# Reading a Minibinder Interface on Protein Yippee-like, Mutation by Mutation

The target is Protein yippee-like, from Opisthokonta.

Target sequence: MGMYDLRYLSNKQVYVCKNCQTHLSSPDDIISKSFQGAYGRAFLFNAVVNLCETGEPEDRNMTTGRHTVVDVMCKKCETVLGWKYKKAHEASQKYKEGKYILEQNLIQTEREALALPLSPSNSPPSERARRQIPTRRRPHDLLTTTI

Starting binder, the first working design: HINFEEIFEEFSPEELLEFIREKIREFAEIDEVDEEDFERTHLLLSFIFSLRRYLYRNGYEEHEEEIDELDEAAEELIQIIDAKYRRYRRRQQQ

Structure prediction before any mutation:
Amino acid sequence: MGMYDLRYLSNKQVYVCKNCQTHLSSPDDIISKSFQGAYGRAFLFNAVVNLCETGEPEDRNMTTGRHTVVDVMCKKCETVLGWKYKKAHEASQKYKEGKYILEQNLIQTEREALALPLSPSNSPPSERARRQIPTRRRPHDLLTTTI
Amino acid sequence: HINFEEIFEEFSPEELLEFIREKIREFAEIDEVDEEDFERTHLLLSFIFSLRRYLYRNGYEEHEEEIDELDEAAEELIQIIDAKYRRYRRRQQQ
């Protein structure tokens, strides 16, 4: 059974959700690789697919000033993967508006996903995996604590 | 307004990288930046990103070094923007 409304990118390389391999973005949409998220390094992307906003937009005081952000989660597995910048309140930071942070540790390239030495018992035990929503912590809550 | 594609077709990646590095250096040398300076750097960031995406899509394996240099340039520029803004904000509070 397929995932309704999921998009598949035709780019040469694709970033996917580590948990469910849903397509998310591509290396050619990277703006910066040197951001900090809740779980280490994060990438700033110009555009993404198959993500939805979760929760309410929140104002956060970051080292670069006040931003309004909203968590984004994978449409398929509902893992929170990062956030979207809704507003950057400092003039120097407005290049972030409308852009997405994805946690490096929560994504991988599609090539990396295929290279993993996984047992191919991919017969779908997915009914249990699909039910779980492991979004107990949001990245920018942890970011606020670490900054 | 600005059509980067004509520029990408007219100049080599090496020439465009040198232009980018010169503009980053010019911004880094401004002692007291203002909001117009920040706006110009956002245009420069957009230019870097657009060139990077153009090279990535039009021959990644042939342009890997230039793409790596563009990534380094973007990171350097962002770090300079952040440092200059912290100084700018302090001046506004005095």

Every structure and every verdict on binding here is computed, not measured, so whether any of these designs really binds is unknown.

## Helix 3 and helix 4 against the target's S92 region

What happens if R57Q and Y85F go in together? On the binder's helix 3, R57 packs against the target's D28 and forms a salt bridge with it. On helix 4, Y85 packs on the target's E90 and S92.

Result: the pair comes out far behind in the prediction, and the working design stays as it is. The model settles on no reliable placement, so there are no new contacts to read. Glutamine carries no charge to pair with D28, which may be part of the cost, but the two mutations can't be separated.

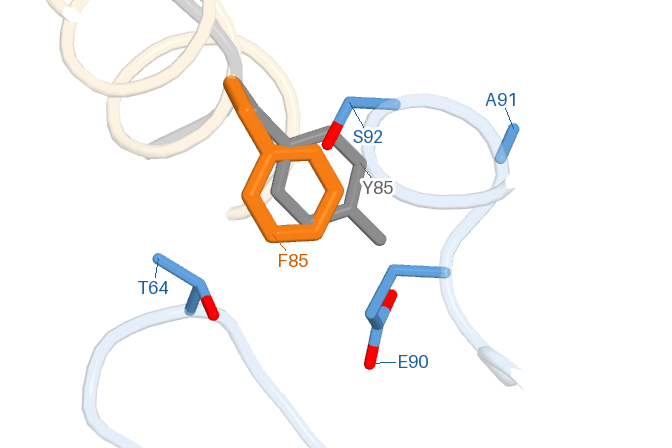
Close-up of Y85F, laid onto the earlier design's pose, with the old side chain gray, the new one orange and target residues T64, E90, A91 and S92 blue. Each close-up shows one of several predicted models, with close polar atoms joined by dashes; some don't hold up in repeat predictions, and the text doesn't count them.

Next, H42N with R86A. H42, in the middle of helix 3, hydrogen-bonds to the backbone of the target's S92 and packs on S92, K94 and Y95. R86, on helix 4, has no steady target contact. What should we expect?

Result: the modelled interface improves, and both mutations are carried forward. N42 now hydrogen-bonds to the backbone of A91, S92 and Y95 and still packs on Y95, while A86 touches nothing. The binder also shifts, and I2, I7 and E10 gain contacts with T146, L143 and R137. A small polar amide probably suits exposed backbone, though the shift may matter as much.

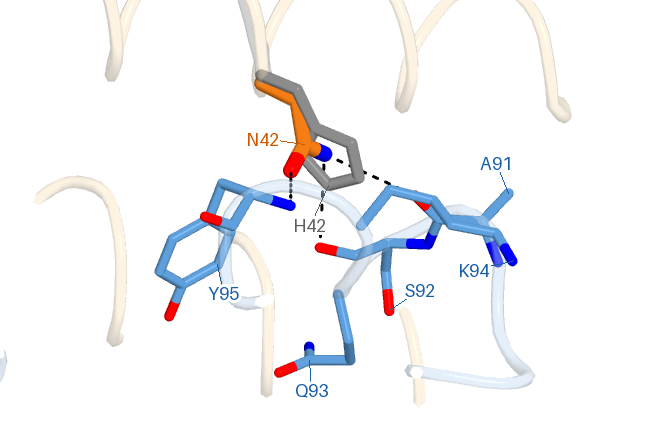
Close-up of H42N, the old binder laid onto the new pose, with target residues A91, S92, Q93, K94 and Y95.

Now helix 2, with E15K and K23Y. E15 packs on the target's P134, and K23 makes only slight contact with H140, T144 and I147. Does either position matter?

Result: the double mutant is predicted to bind much more weakly, and it is dropped. Neither new side chain holds a steady contact. Nearby, I7 loses L143, while F19 and L44 both lose I147. That lost greasy contact with the end of the target chain is a likely reason, whichever mutation causes it.

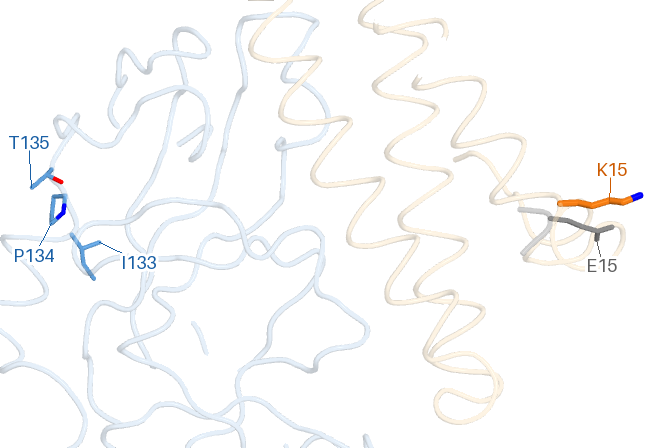
Close-up of E15K, with target residues I133, P134 and T135.

Back to the center, with N42D and Y85R. N42 has its three backbone hydrogen bonds and its packing on Y95; Y85 now packs on T64, E90 and S92. Can both positions take a charge?

Result: predicted affinity falls steeply, and the working design is kept. No dependable pose emerges. Aspartate is close to asparagine in size but negatively charged, so charge is a plausible culprit at 42; the contacts can't say how much Y85R adds.

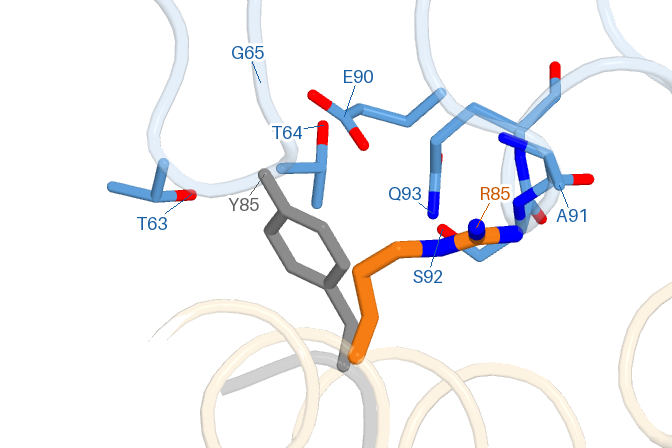
Close-up of Y85R, laid onto the earlier design's pose, with target residues T63, T64, G65, E90, A91, S92 and Q93.

## The binder's first residues and the charged patches

Consider I2Q and E61Y. I2, in the loop that opens the binder, packs on the target's T146. E61, on helix 4, forms a salt bridge with K12. What follows when a greasy residue turns polar and an acid turns aromatic?

Result: these changes are predicted to destabilize the complex badly, and neither is kept. Both new residues lack steady contacts, the pose shifts, and I7, E10 and F11 lose theirs too. Tyrosine has no negative charge to offer K12, which probably hurts, but I2Q is not ruled out.

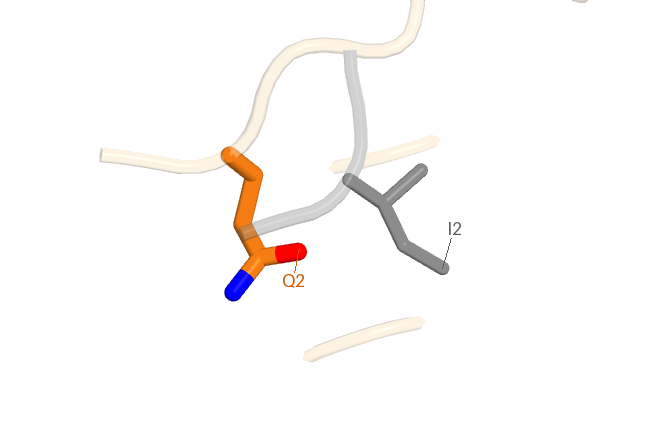
Close-up of I2Q, the old binder laid onto the new pose, with no target residue close enough to be drawn.

What about N42S with R57A? N42 is the residue bonded to the backbone of A91, S92 and Y95. R57 packs on D28 and now has salt bridges with both D28 and D29.

Result: the modelled interface deteriorates severely, and the working design stands. Again no trustworthy placement appears. Alanine cannot replace arginine's charge beside two acids, a likely loss; serine is polar but shorter than asparagine, and its share is unknown.

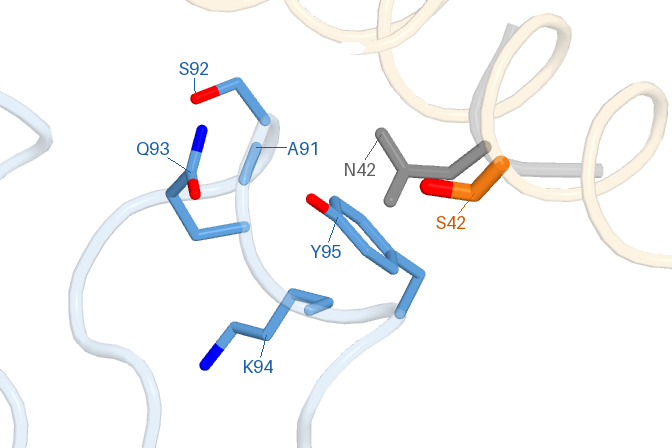
Close-up of N42S, with target residues A91, S92, Q93, K94 and Y95.

R57 returns in the next step, this time as R57Q alongside L44Y. L44, on helix 3, packs on the target's I147. R57 still faces D28 and D29. Does a different partner change the picture?

Result: the variant comes out well behind in the prediction and is set aside. Q57 keeps only a slight touch on D28, and Y44 holds nothing steady. The pose shifts, costing I2, I7 and E10 their contacts. The missing positive charge fits the loss, although L44Y could be responsible as well.

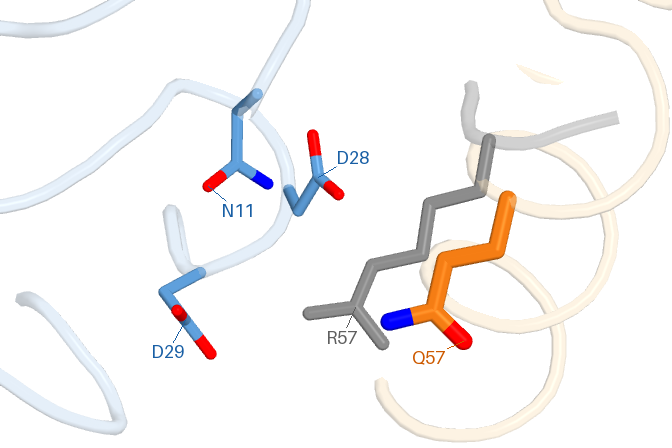
Close-up of R57Q, with target residues N11, D28 and D29.

Suppose position 42 becomes greasy: N42L, together with E10G. E10, on helix 1, forms a salt bridge with the target's R137, and N42 holds its backbone bonds and Y95.

Result: predicted affinity drops by a large margin, so the working design is unchanged. L42 only grazes A91, S92 and Y95, and G10 touches nothing steadily. I2, F38 and R40 each lose a contact. Leucine's side chain cannot hydrogen-bond, a reasonable explanation, though the lost E10 salt bridge may contribute.

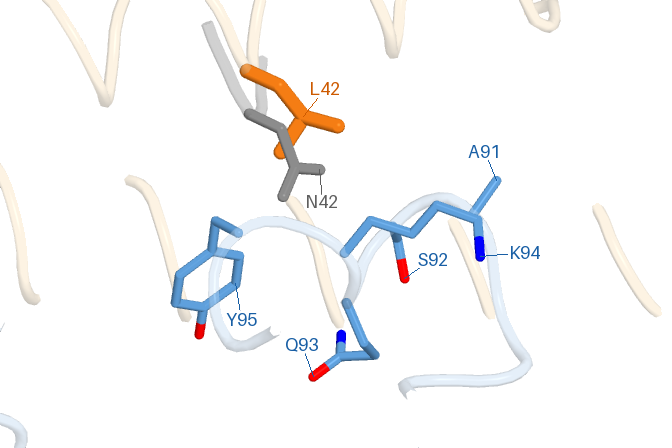
Close-up of N42L, with target residues A91, S92, Q93, K94 and Y95.

## Y95, D29 and the outer face of helix 4

Now E65Q and I78T, both on helix 4. E65 has a faint contact with the target's E127, and I78 packs on the ring of Y95. Which would you worry about?

Result: the pair is predicted to bind far more weakly, and it goes no further. The model offers no reliable pose. Threonine is more polar than isoleucine and so probably a poorer partner for Y95, but this is inferred from the old contact alone.

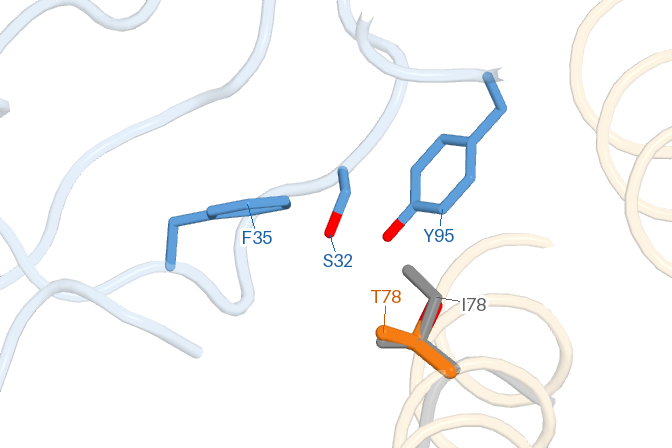
Close-up of I78T, with target residues S32, F35 and Y95.

K23R and R53Q come next. K23 still makes only slight contacts near the end of the target chain. R53, on helix 3, packs on D28 and forms a salt bridge with D29. Can a neutral side chain do the work of a charged one?

Result: predicted affinity falls, clearly but less drastically than in the steps before, and the working design remains. Q53 hydrogen-bonds to D29 and to the backbone of D28, while R23 finds no steady contact. The pose shifts, and I2, I7 and E10 lose their partners. Trading a salt bridge for neutral hydrogen bonds may be a weaker bargain beside these acids.

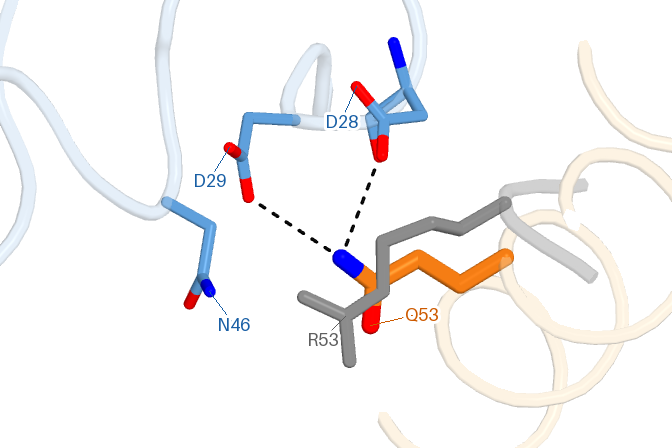
Close-up of R53Q, with target residues D28, D29 and N46.

Position 85 comes up again, with Y85L beside N3D. N3, in the opening loop, touches nothing steadily. Y85 packs on T64, E90 and S92. What does a smaller, purely greasy side chain do here?

Result: the variant comes out ahead in the prediction and becomes the working design. L85 packs on T64, E90 and Q93, giving up S92; D3 still has no steady contact. I2 and L43 lose T146, so this is no simple gain in contacts. Leucine's compact shape may fit better, but N3D was not tested apart.

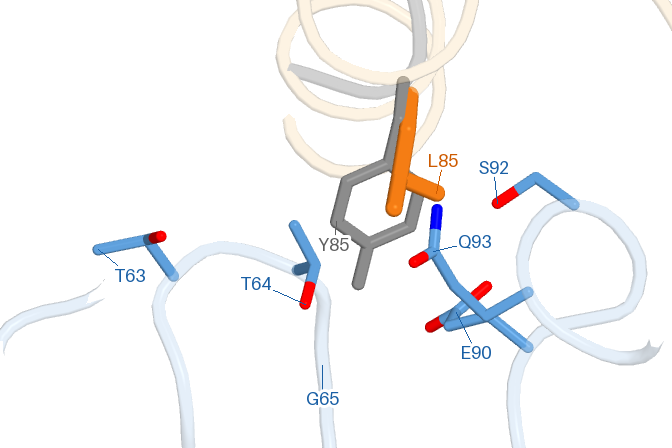
Close-up of Y85L, with target residues T63, T64, G65, E90, S92 and Q93.

Two helix 3 mutations follow, T41S and F49I. T41 has no steady target contact, and F49 packs on the target's I31. Will the aromatic ring be missed?

Result: this pair is predicted to stabilize the complex, and both changes are carried forward. I49 still packs on I31, and S41 touches nothing. K23 gains I147 and L43 gains T146, while N42 gives up its bond to A91's backbone. Isoleucine is evidently greasy enough to hold I31, but the local contacts don't explain the improvement.

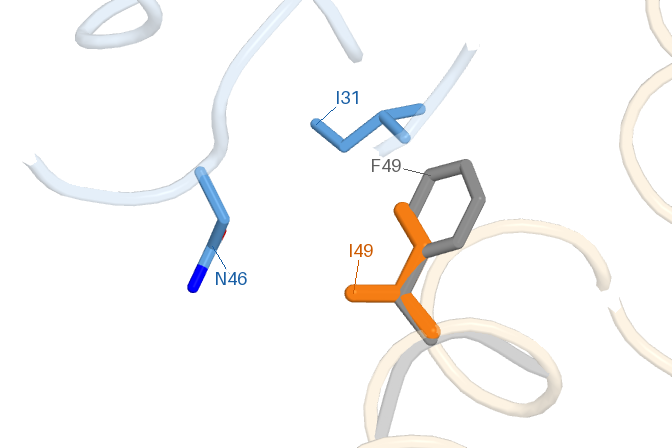
Close-up of F49I, the old binder laid onto the new pose, with target residues I31 and N46.

## The P27–D28 edge and the target's last residues

Take K23L and Y56K. K23 now packs on I147, and Y56, on helix 3, packs on P27 and D28. Could a lysine beside D28 be an advantage?

Result: the modelled interface deteriorates plainly, and the working design holds. K56 does form a salt bridge with D28, but its contact with P27 is gone. L23 has no steady contact, and F19, L43 and L44 lose theirs near the end of the target chain. One new charge pair apparently doesn't repay so much lost packing.

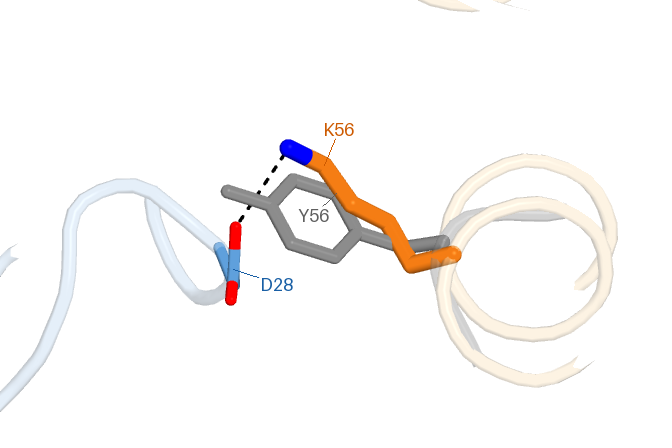
Close-up of Y56K, the old binder laid onto the new pose, with target residue D28.

How much room is there for bulk? H1W and A74W test two places at once. H1 touches nothing steadily, and A74, on helix 4, only grazes I31.

Result: the double mutant is predicted to bind far more weakly and is not kept. No dependable pose is found. Tryptophan is far larger than alanine, so crowding at 74 is a fair guess, but no more than that.

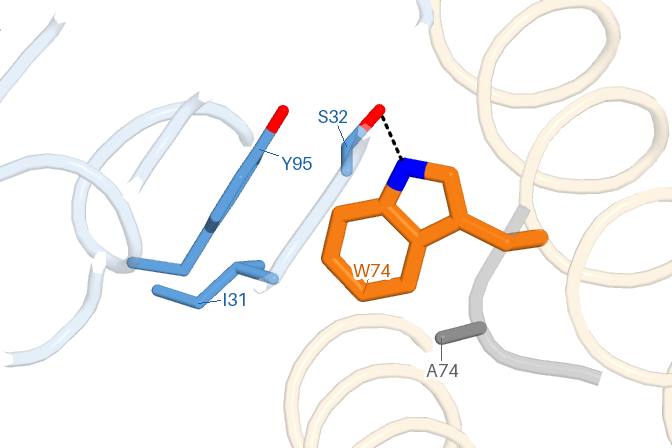
Close-up of A74W, with target residues I31, S32 and Y95.

Next, N42A with R53K. N42 bonds to the backbone of S92 and Y95 and packs on Y95; R53 has its salt bridge with D29. One mutation removes a polar group, and the other keeps a charge.

Result: predicted affinity falls heavily, leaving the working design in place. K53 retains the salt bridge, but A42 merely brushes A91, S92 and Y95. The pose shifts, and F19 and K23 lose contacts with the target's last residues. Alanine's side chain cannot hydrogen-bond, the likelier reason given that the charge pair survives.

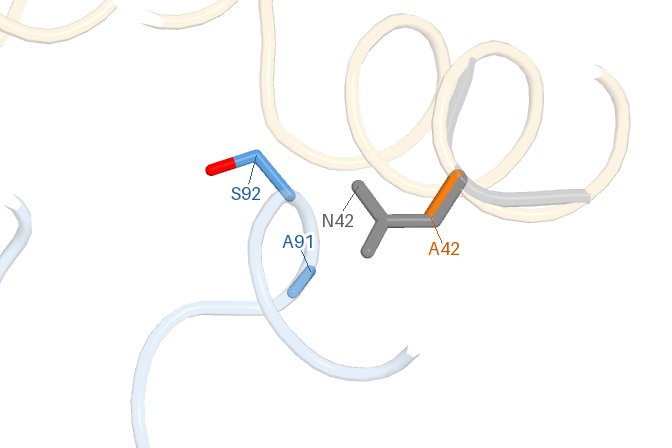
Close-up of N42A, the old binder laid onto the new pose, with target residues A91 and S92.

Finally, E75Q and I78F on helix 4. E75 hydrogen-bonds to S32, S34 and the backbone of K33, and packs on S32. I78 packs on Y95. Would a ring against a ring do better?

Result: the change comes out far behind in the prediction, and the working design is retained. No reliable placement emerges. Phenylalanine is bulkier than isoleucine and may not fit, while glutamine loses E75's charge; nothing here separates the two.

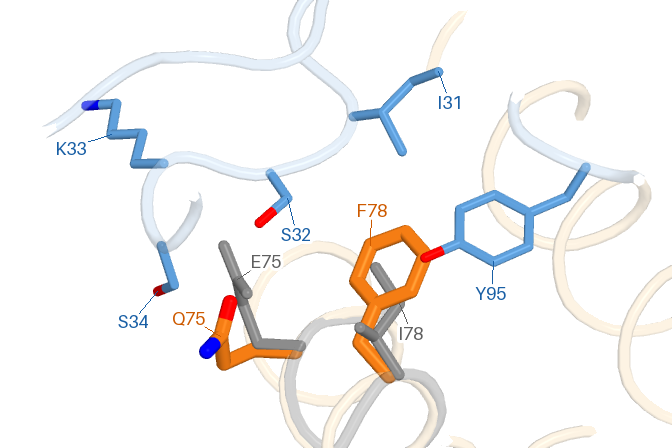
Close-up of I78F and E75Q, laid onto the earlier design's pose, with target residues I31, S32, K33, S34 and Y95.

## The whole interface

The best design overall is the one that took on T41S and F49I, on top of N3D, Y85L, H42N and R86A. It is predicted to bind far more tightly than the start.

Final design: HIDFEEIFEEFSPEELLEFIREKIREFAEIDEVDEEDFERSNLLLSFIISLRRYLYRNGYEEHEEEIDELDEAAEELIQIIDAKLARYRRRQQQ

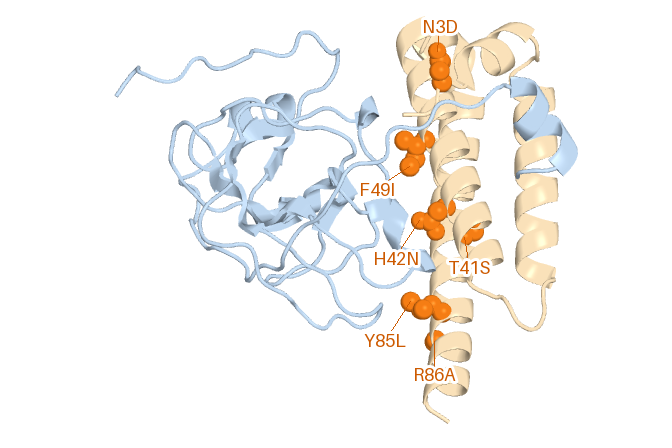
The whole final complex, target pale blue and binder pale orange, with the side chains that differ from the start as orange spheres.

What does this target want from a binder? At its center, the predictions favor asparagine at 42, bonded to the backbone of S92 and Y95. Aspartate, serine, leucine and alanine all fare much worse there, though always with a second mutation. Around it, greasy residues suit the surface: F38 on A91 and S92, and L45 and I78 on Y95. At 78, neither threonine nor phenylalanine does well, again in company. Position 85 favors leucine over tyrosine, while isoleucine at 49 serves I31.

Beside D28 and D29, the predictions favor positive charge at 57 and 53. Every neutral replacement tried there sits in a losing pair. Y56 seems worth keeping for its packing on P27 and D28, even though lysine can pair with D28. On helix 4, E61 answers K12 and E75 answers S32 to S34; losing either charge coincides with a large predicted drop.

Toward the target's L143, T146 and I147, the final design uses F19, K23, L43, L44 and F47. Tyrosine, arginine and leucine at 23 all appear in losing pairs, so lysine is the safer choice. What the predictions advise against is a charge or a greasy side chain at 42, neutral residues facing the acids, and, more tentatively, large aromatics where the binder now has small side chains.